An arginine stands out on a helix of the YbaB/EbfC family nucleoid-associated protein from Amycolatopsis, offering a binder both a charged tip and a long nonpolar stem.

Target sequence: MPDEPLLSGGPEEIKRKLRAIADEAKAKSERFTAVRRQVETSVIDEESPDGVVRVSVRASGALAGLHLSERARGLAPAQLAELVMATVARAQGKIAARVQQIARDNGVGEDPATTTMVARFTEEFPEPEPSGPPAGPGEMRLGGIEDEPAPKPSRPATPPDEDDGYWDKQSFLRGN

Starting minibinder, 68 residues: DDDDDSKRYRREVMDEFMEIFADIFREFVEDMLANSDDPRINRYFIEAFLGDLADEMVEKFAEILEEP

This is the structural model for those sequences.
């Protein structure tokens, strides 16, 4: 048998505030659950500048696909390996931006948790350093040697115009 | 007696807050364990989201406790 009636004012207002906290937190939790699921299914595609190498990576960083054009036969094995690894690194460097965009699409792009989460992806998958600006002044003729370490690219200057049955007919996303 | 009622009320509020936090945390983790294949992605989401949620809920709860 209750001795006291339910107090009006303060206690009831505190219970309403607790409910509001709970409702807001549950709604945010559901949005981040959706973000997690979409990040998990996301695939990032990247291509080397000459089109010789195309890769796909998952948000975990795992390689999901690798495709080499016929022009790969013109590269020494070490040069091709470097080009593949550079292409993978660039794909991985786009993961954090993809996570940020997915969070925005789900209405939590400005949430501090998104900032923290994107920082984790950025720390694990940093954007690779550029080799230096290409076209323009004599710096390009010097190979971009300034304050940055020179990359060791395979530098096929020839554009890969067509790759029959490599890239434009089957994407890595569709070619299990 | 009035002190005892106030202490009991604050304890009840604290218990309800802790229960709310625990329920949200459990639901988030249970969904991850049931529906996720990637433990690395799960870890990033746990670290970022649940840490931020805990900080936010503690801050709001502290504001409730400091009100007259």
């Amino acid at each position: 048998m209750p001795d006291e009636p339910l107090l009006s004012g303060g206690p009831e207002e505190i219970k309403r505030k607790l409910r509001a906290i709970a409702d807001e937190a549950k709604a945010k939790s559901e949005r981040f659950t959706a973000v997690r699921r979409q990040v998990e299914t996301s695939v990032i595609d990247e291509e080397s500048p000459d089109g010789v190498v195309r890769v796909s990576v998952r948000a975990s960083g795992a390689l999901a696909g690798l495709h080499l054009s016929e022009r790969a036969r013109g590269l020494a094995p070490a040069q091709l390996a470097e080009l593949v690894m550079a292409t993978v690194a660039r794909a991985q460097g786009k993961i954090a931006a993809r996570v940020q965009q997915i969070a925005r699409d789900n209405g939590v792009g400005e949430d501090p948790a998104t900032t923290t989460m994107v920082a984790r992806f950025t720390e694990e998958f940093p954007e690779p350093e550029p080799s230096g600006p290409p076209a323009g002044p004599g710096e390009m003729r010097l190979g971009g040697i300034e304050d940055e370490p020179a990359p060791k690219p395979s530098r096929p200057a020839t554009p890969p115009d067509e790759d029959d049955g490599y890239w434009d007919k089957q994407s890595f996303l569709r070619g299990n | 007696d009035d002190d005892d009622d106030s202490k009991r009320y604050r304890r009840e509020v604290m218990d309800e807050f802790m229960e709310i936090f625990a329920d949200i945390f459990r639901e988030f983790v249970e969904d991850m364990l049931a529906n996720s294949d990637d433990p690395r992605i799960n870890r990033y989401f746990i670290e970022a989201f649940l840490g931020d949620l805990a900080d936010e809920m503690v801050e709001k709860f502290a504001e409730i406790l400091e009100e007259p």

All structures and binding effects here are computed, not measured. That arginine, the target's R36, meets both binder helices near their connecting loop. Each design makes swaps in the template, the best binder so far.

What does M32→Y + K60→P do to the starting binder?

Prediction: It underperforms in silico and is dropped. The binder's M32 rests against target R36 and its K60 against target I21; neither replacement keeps that contact. Proline may also disturb the second helix.

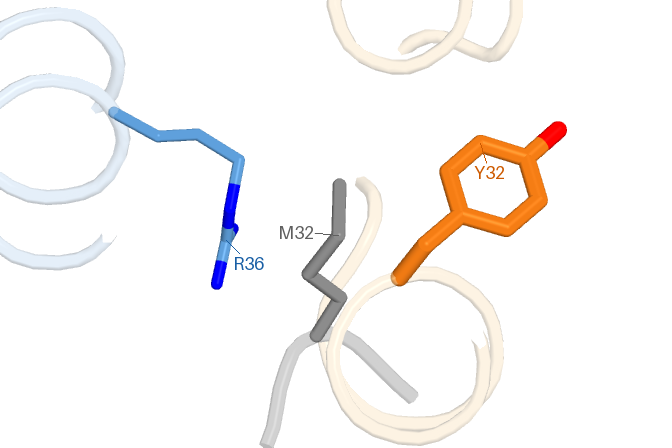
M32→Y beside target R36, with the old side chain gray, the new one orange and the target residue blue. Throughout, dashed lines are the polar contacts of just the one model drawn; the description keeps to bonds found in a majority of the models.

How does D31→E + E67→A fare?

Prediction: The modelled interface is about as good as before, and the template stays. Binder D31 forms salt bridges with target R36 and R37; the longer glutamate keeps the second and meets target T33, plausibly an even trade. Position 67 goes from no stable contact to grazing target L7.

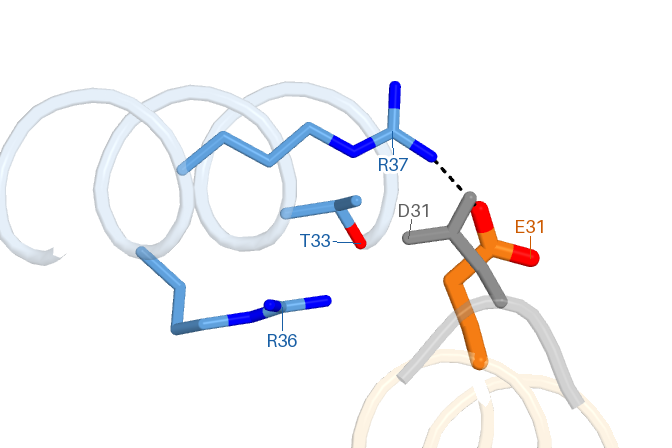
D31→E with target T33, R36 and R37.

What follows from F28→Y + R40→V?

Prediction: The design roughly ties in silico and is not adopted. Tyrosine preserves the ring contact with target F32 and adds target T33. Valine still touches target S60 but gives up arginine's hydrogen bond to that backbone and its salt bridge with target E124, so those links may be dispensable.

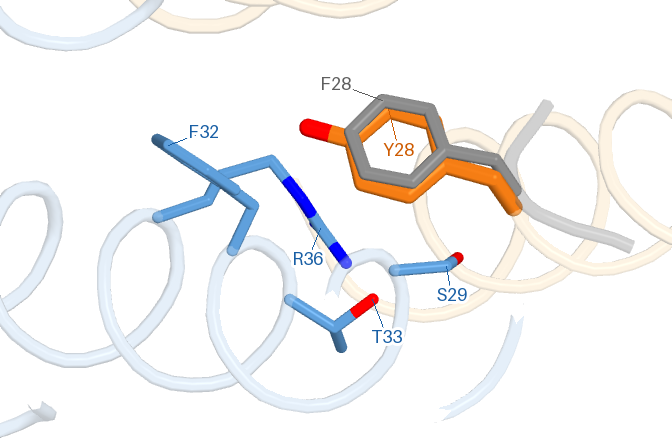
F28→Y with target S29, F32, T33 and R36.

What about D38→S + F45→L?

Prediction: The modelled interface deteriorates sharply, and the binder cannot be placed reliably. In the template, D38 hydrogen-bonds to target E40 and S60, while F45 sits among target V35, R36, V39 and M117. Leucine may underfill that pocket, though either swap could be responsible.

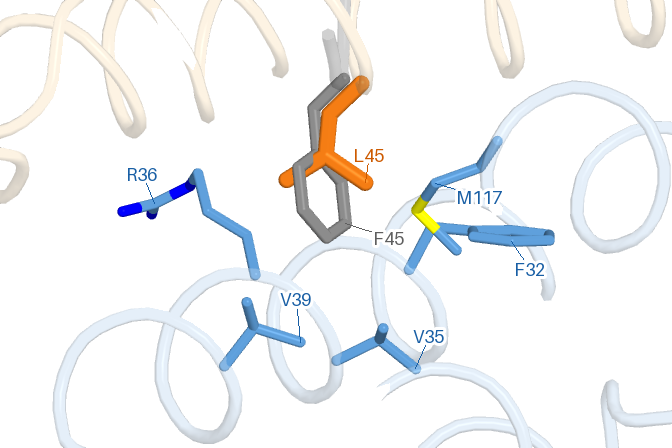
F45→L with target F32, V35, R36, V39 and M117.

How does I20→V + D52→I compare?

Prediction: It underperforms the template in silico. The smaller valine keeps target A22 but loses target L18. Isoleucine removes a negative charge near target D111 and lies against target K28, F32 and A113, while binder A48 and F49 lose target T116 and K28, respectively.

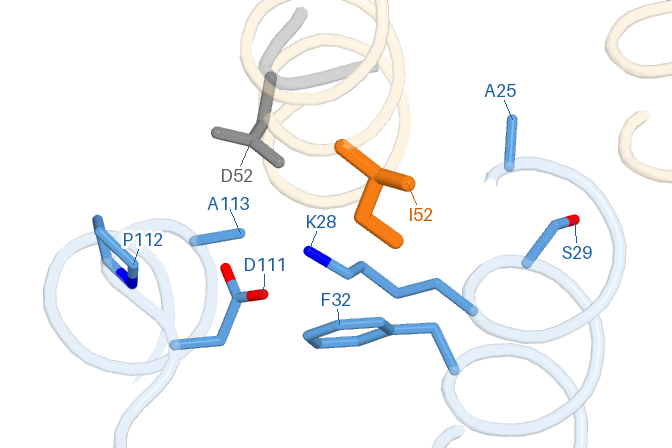
D52→I with target K28, F32, D111 and A113.

What happens with F45→V + D52→L?

Prediction: This design underperforms by a wide margin in silico, with no dependable bound structure. Valine is much smaller than the ring spanning target V35 to M117, a likely cause, although leucine replacing the aspartate beside target A113 could contribute.

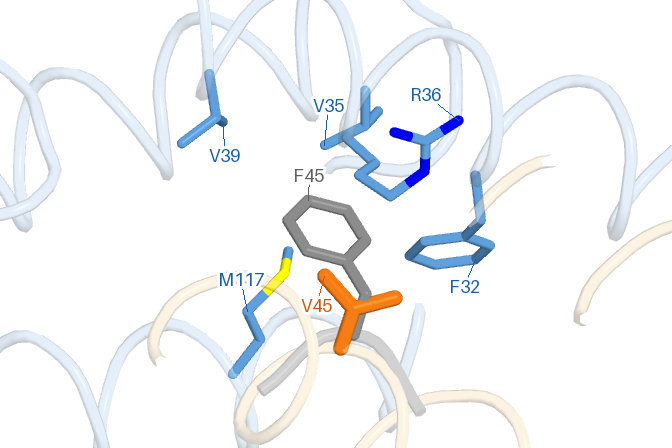
F45→V with target F32, V35, R36, V39 and M117.

And I24→M + F45→I?

Prediction: The modelled interface deteriorates severely, leaving the binder's placement uncertain. Methionine may fit less well than isoleucine against target A25 and K26. Still, three designs that replace binder F45 with an aliphatic residue share this outcome, suggesting that its pocket needs the broad aromatic ring.

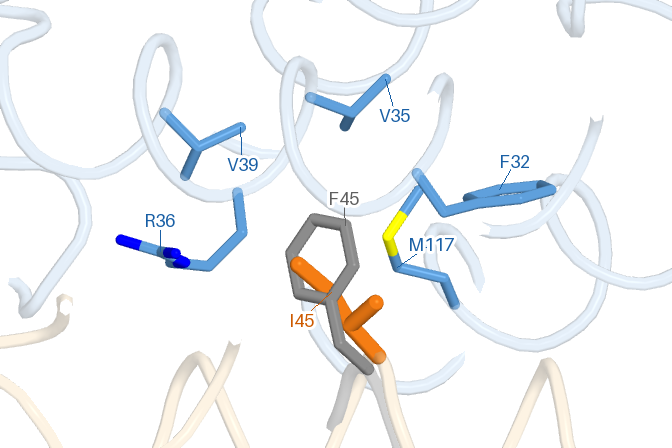
F45→I with target F32, V35, R36, V39 and M117.

What is the effect of F17→L + N35→H?

Prediction: The modelled interface improves greatly, and this design becomes the template. Leucine keeps phenylalanine's contact with target L18 and adds target I21. Where asparagine only brushes the target, histidine makes a backbone hydrogen bond with target R36. Binder E67 also engages target P5 and L6, while binder D38 loosens from target E40. Neither swap can be credited alone.

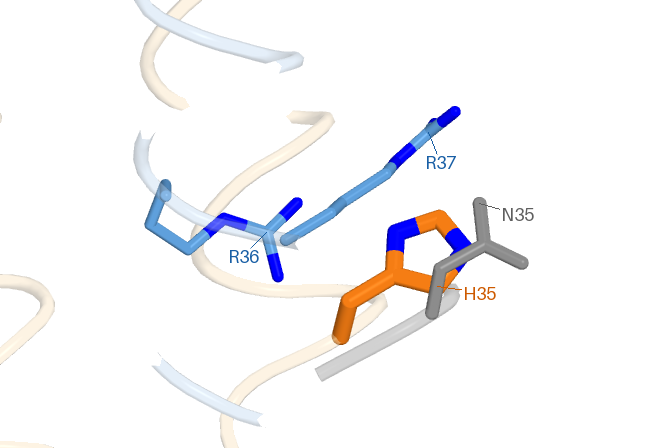
N35→H with target R36 and R37.

How does Y9→H + F28→L do?

Prediction: It underperforms heavily in silico. Histidine retains target I14 but loses target P11. Binder F28 lies against target S29 and F32, whereas leucine only skims target S29 and T33. Since tyrosine at 28 appears tolerated, an aromatic partner for target F32 may be what matters.

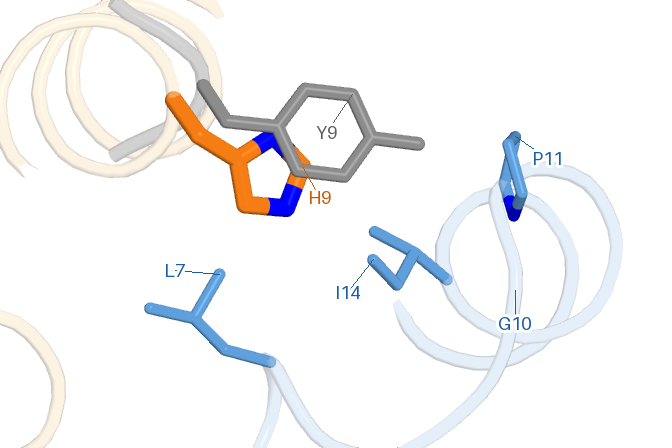
Y9→H with target L7, G10, P11 and I14.

Where does L17→F + E47→V lead?

Prediction: The modelled interface deteriorates. The restored phenylalanine touches target L18 and I21 just as leucine does, but valine cannot reproduce glutamate's salt bridge with target R120. That lost charge pair is the more visible explanation, although the fit at binder position 17 may also count.

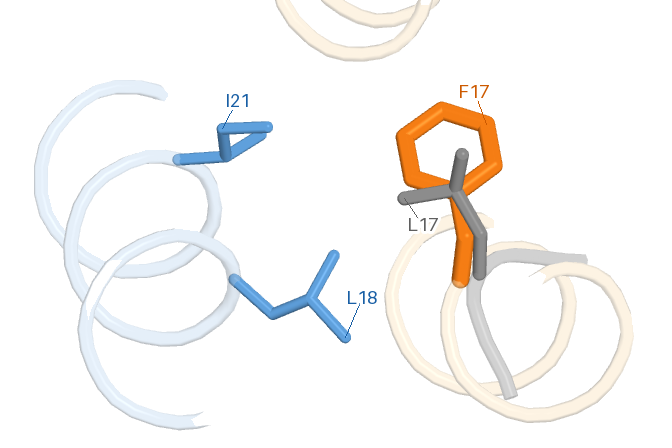
L17→F with target L18 and I21.

What comes of D38→S + R43→Q?

Prediction: The design outperforms the template in silico and replaces it. Position 38 has only glancing contacts before and after, and position 43 no lasting ones, so direct contacts do not explain the gain. The loop may settle differently: binder D37 gains a salt bridge with target R36, and both it and binder H35 now lean on target E40. This also points to F45→L as the trouble in the earlier D38→S design.

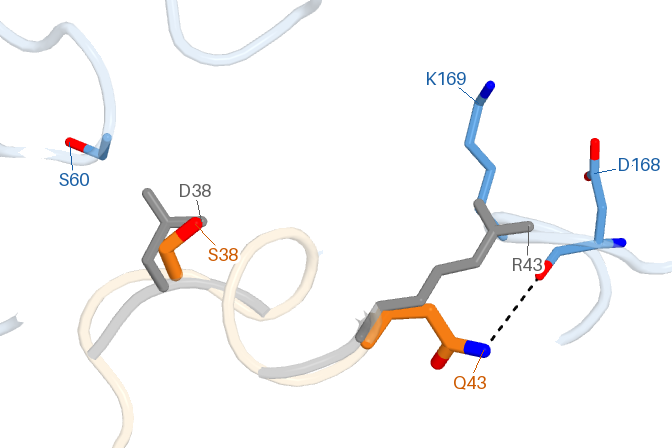
R43→Q and D38→S, with the old binder overlaid on the new pose, and target S60, D168 and K169.

How does M32→Q + L53→S turn out?

Prediction: In silico, it underperforms. Glutamine hydrogen-bonds to target R36 but loses methionine's contact with target T33, and binder H35 no longer nestles against target R36 and R37. Serine gives up leucine's faint touch on target A25. Both swaps add polarity where nonpolar packing may serve better.

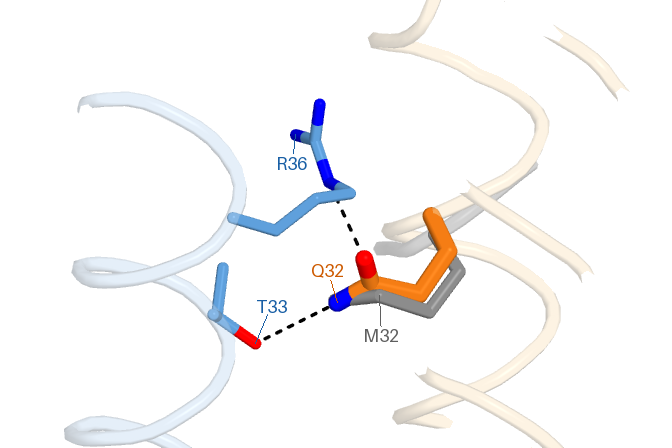
M32→Q with target T33 and R36.

What does M32→R + D37→A bring?

Prediction: The modelled interface deteriorates greatly. Arginine loses target T33 and puts a positive charge beside target R36, while alanine removes the aspartate that pairs with that same residue. Repulsion probably replaces attraction, outweighing any relief from removing a negative charge near target E40.

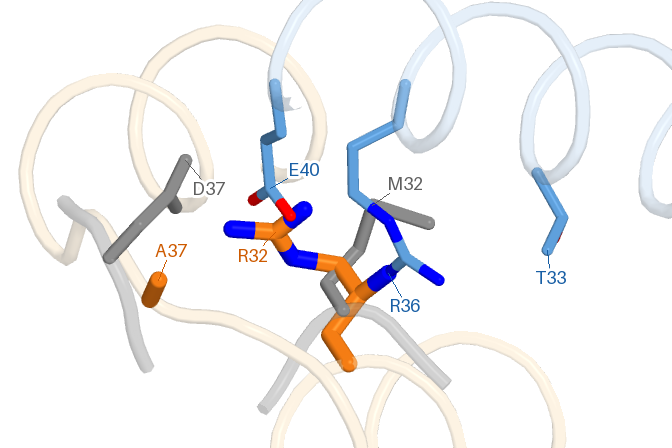
M32→R and D37→A with target T33, R36 and E40.

How does D52→R + K60→L measure up?

Prediction: It comes out about level in silico, so the template stands. Binder position 52 sits between opposite charges: aspartate pairs with target K28 but lies near target D111, and arginine reverses the arrangement, perhaps to no net effect. Leucine preserves lysine's contact with target I21.

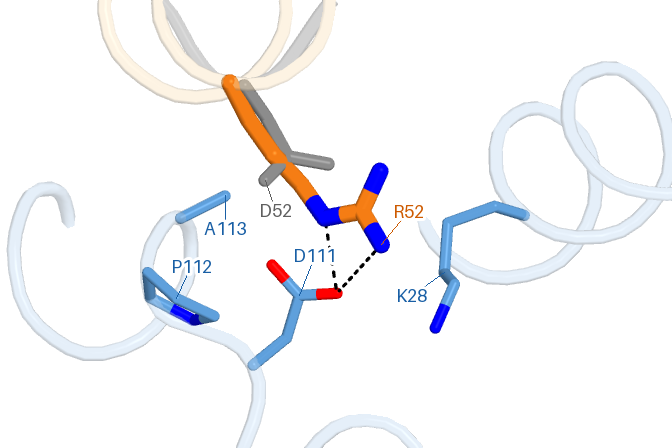
D52→R with target K28, D111, P112 and A113.

What if the swaps are I24→T + D52→R?

Prediction: The design underperforms badly in silico. The binder shifts, and threonine reaches only target A25, whereas isoleucine also covers target A22 and K26. Arginine stays near target K28 without bridging to target D111. Because D52→R is tolerated alongside K60→L, the smaller, more polar threonine is the likelier cause.

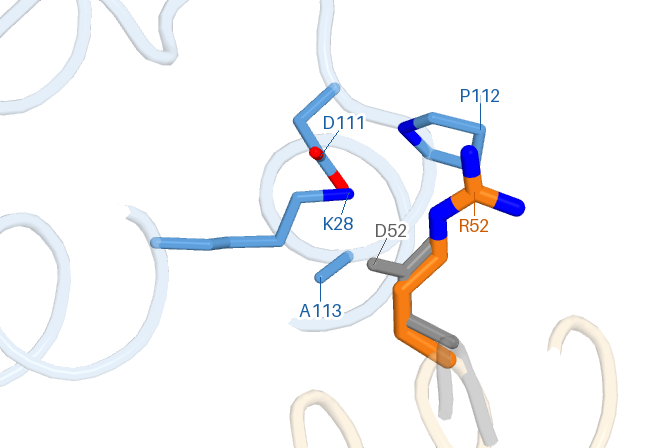
D52→R shown against target K28, D111, P112 and A113.

What results from F21→V + Y44→I?

Prediction: The modelled interface deteriorates. Valine falls short of target I21, which phenylalanine reaches. Isoleucine keeps target R120 and F121 and adds target M117, but lacks tyrosine's hydrogen bond to target E124. The binder also moves, making the two effects hard to separate.

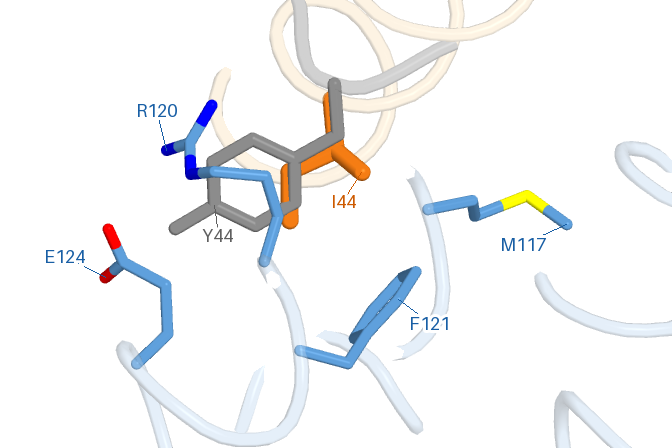
Y44→I with target M117, R120, F121 and E124.

How does F21→L + R40→G perform?

Prediction: It underperforms by a large margin in silico. Leucine, like valine, loses target I21. Binder R40 only grazes target E124 in the template, so any cost of glycine may come more from loosening the start of the second helix than from losing that contact.

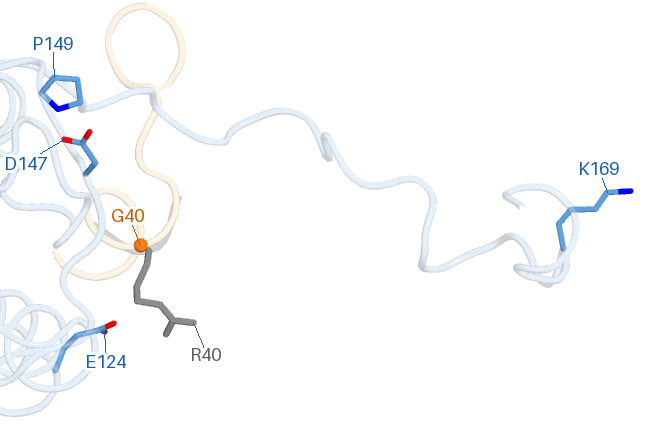
R40→G with target E124, D147, P149 and K169.

The best design overall carries F17→L + N35→H + D38→S + R43→Q. It far outperforms the starting binder in silico, and its interface is predicted with confidence.

Its sequence: DDDDDSKRYRREVMDELMEIFADIFREFVEDMLAHSDSPRINQYFIEAFLGDLADEMVEKFAEILEEP

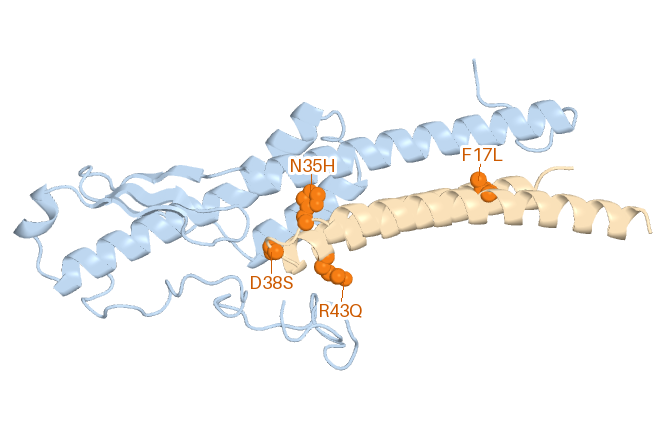
The whole final complex, with the target pale blue, the binder pale orange and side chains that differ from the start as orange spheres.

For this target, the predictions favor a long nonpolar face anchored by aromatic rings: binder F45 against target V35, R36 and M117, binder F28 and F49 beside target F32, and binder F21 on target I21. Aliphatic L17, I20 and I24 extend that face along the target helix from L18 to K26. Because swaps come in pairs, these preferences are inferences.

Around target R36, the favored binder has a nonpolar M32 and a loop carrying H35, an acidic D37 and a small S38. Its second helix offers an acid at 47 for target R120 and a hydrogen-bonding tyrosine at 44 for target E124, while position 52 can apparently take either charge. The predictions argue against replacing the binder's rings at 21, 28 and 45 with aliphatic residues, shrinking its I20 or I24, placing positive charge beside target R36, or introducing proline or glycine into its second helix.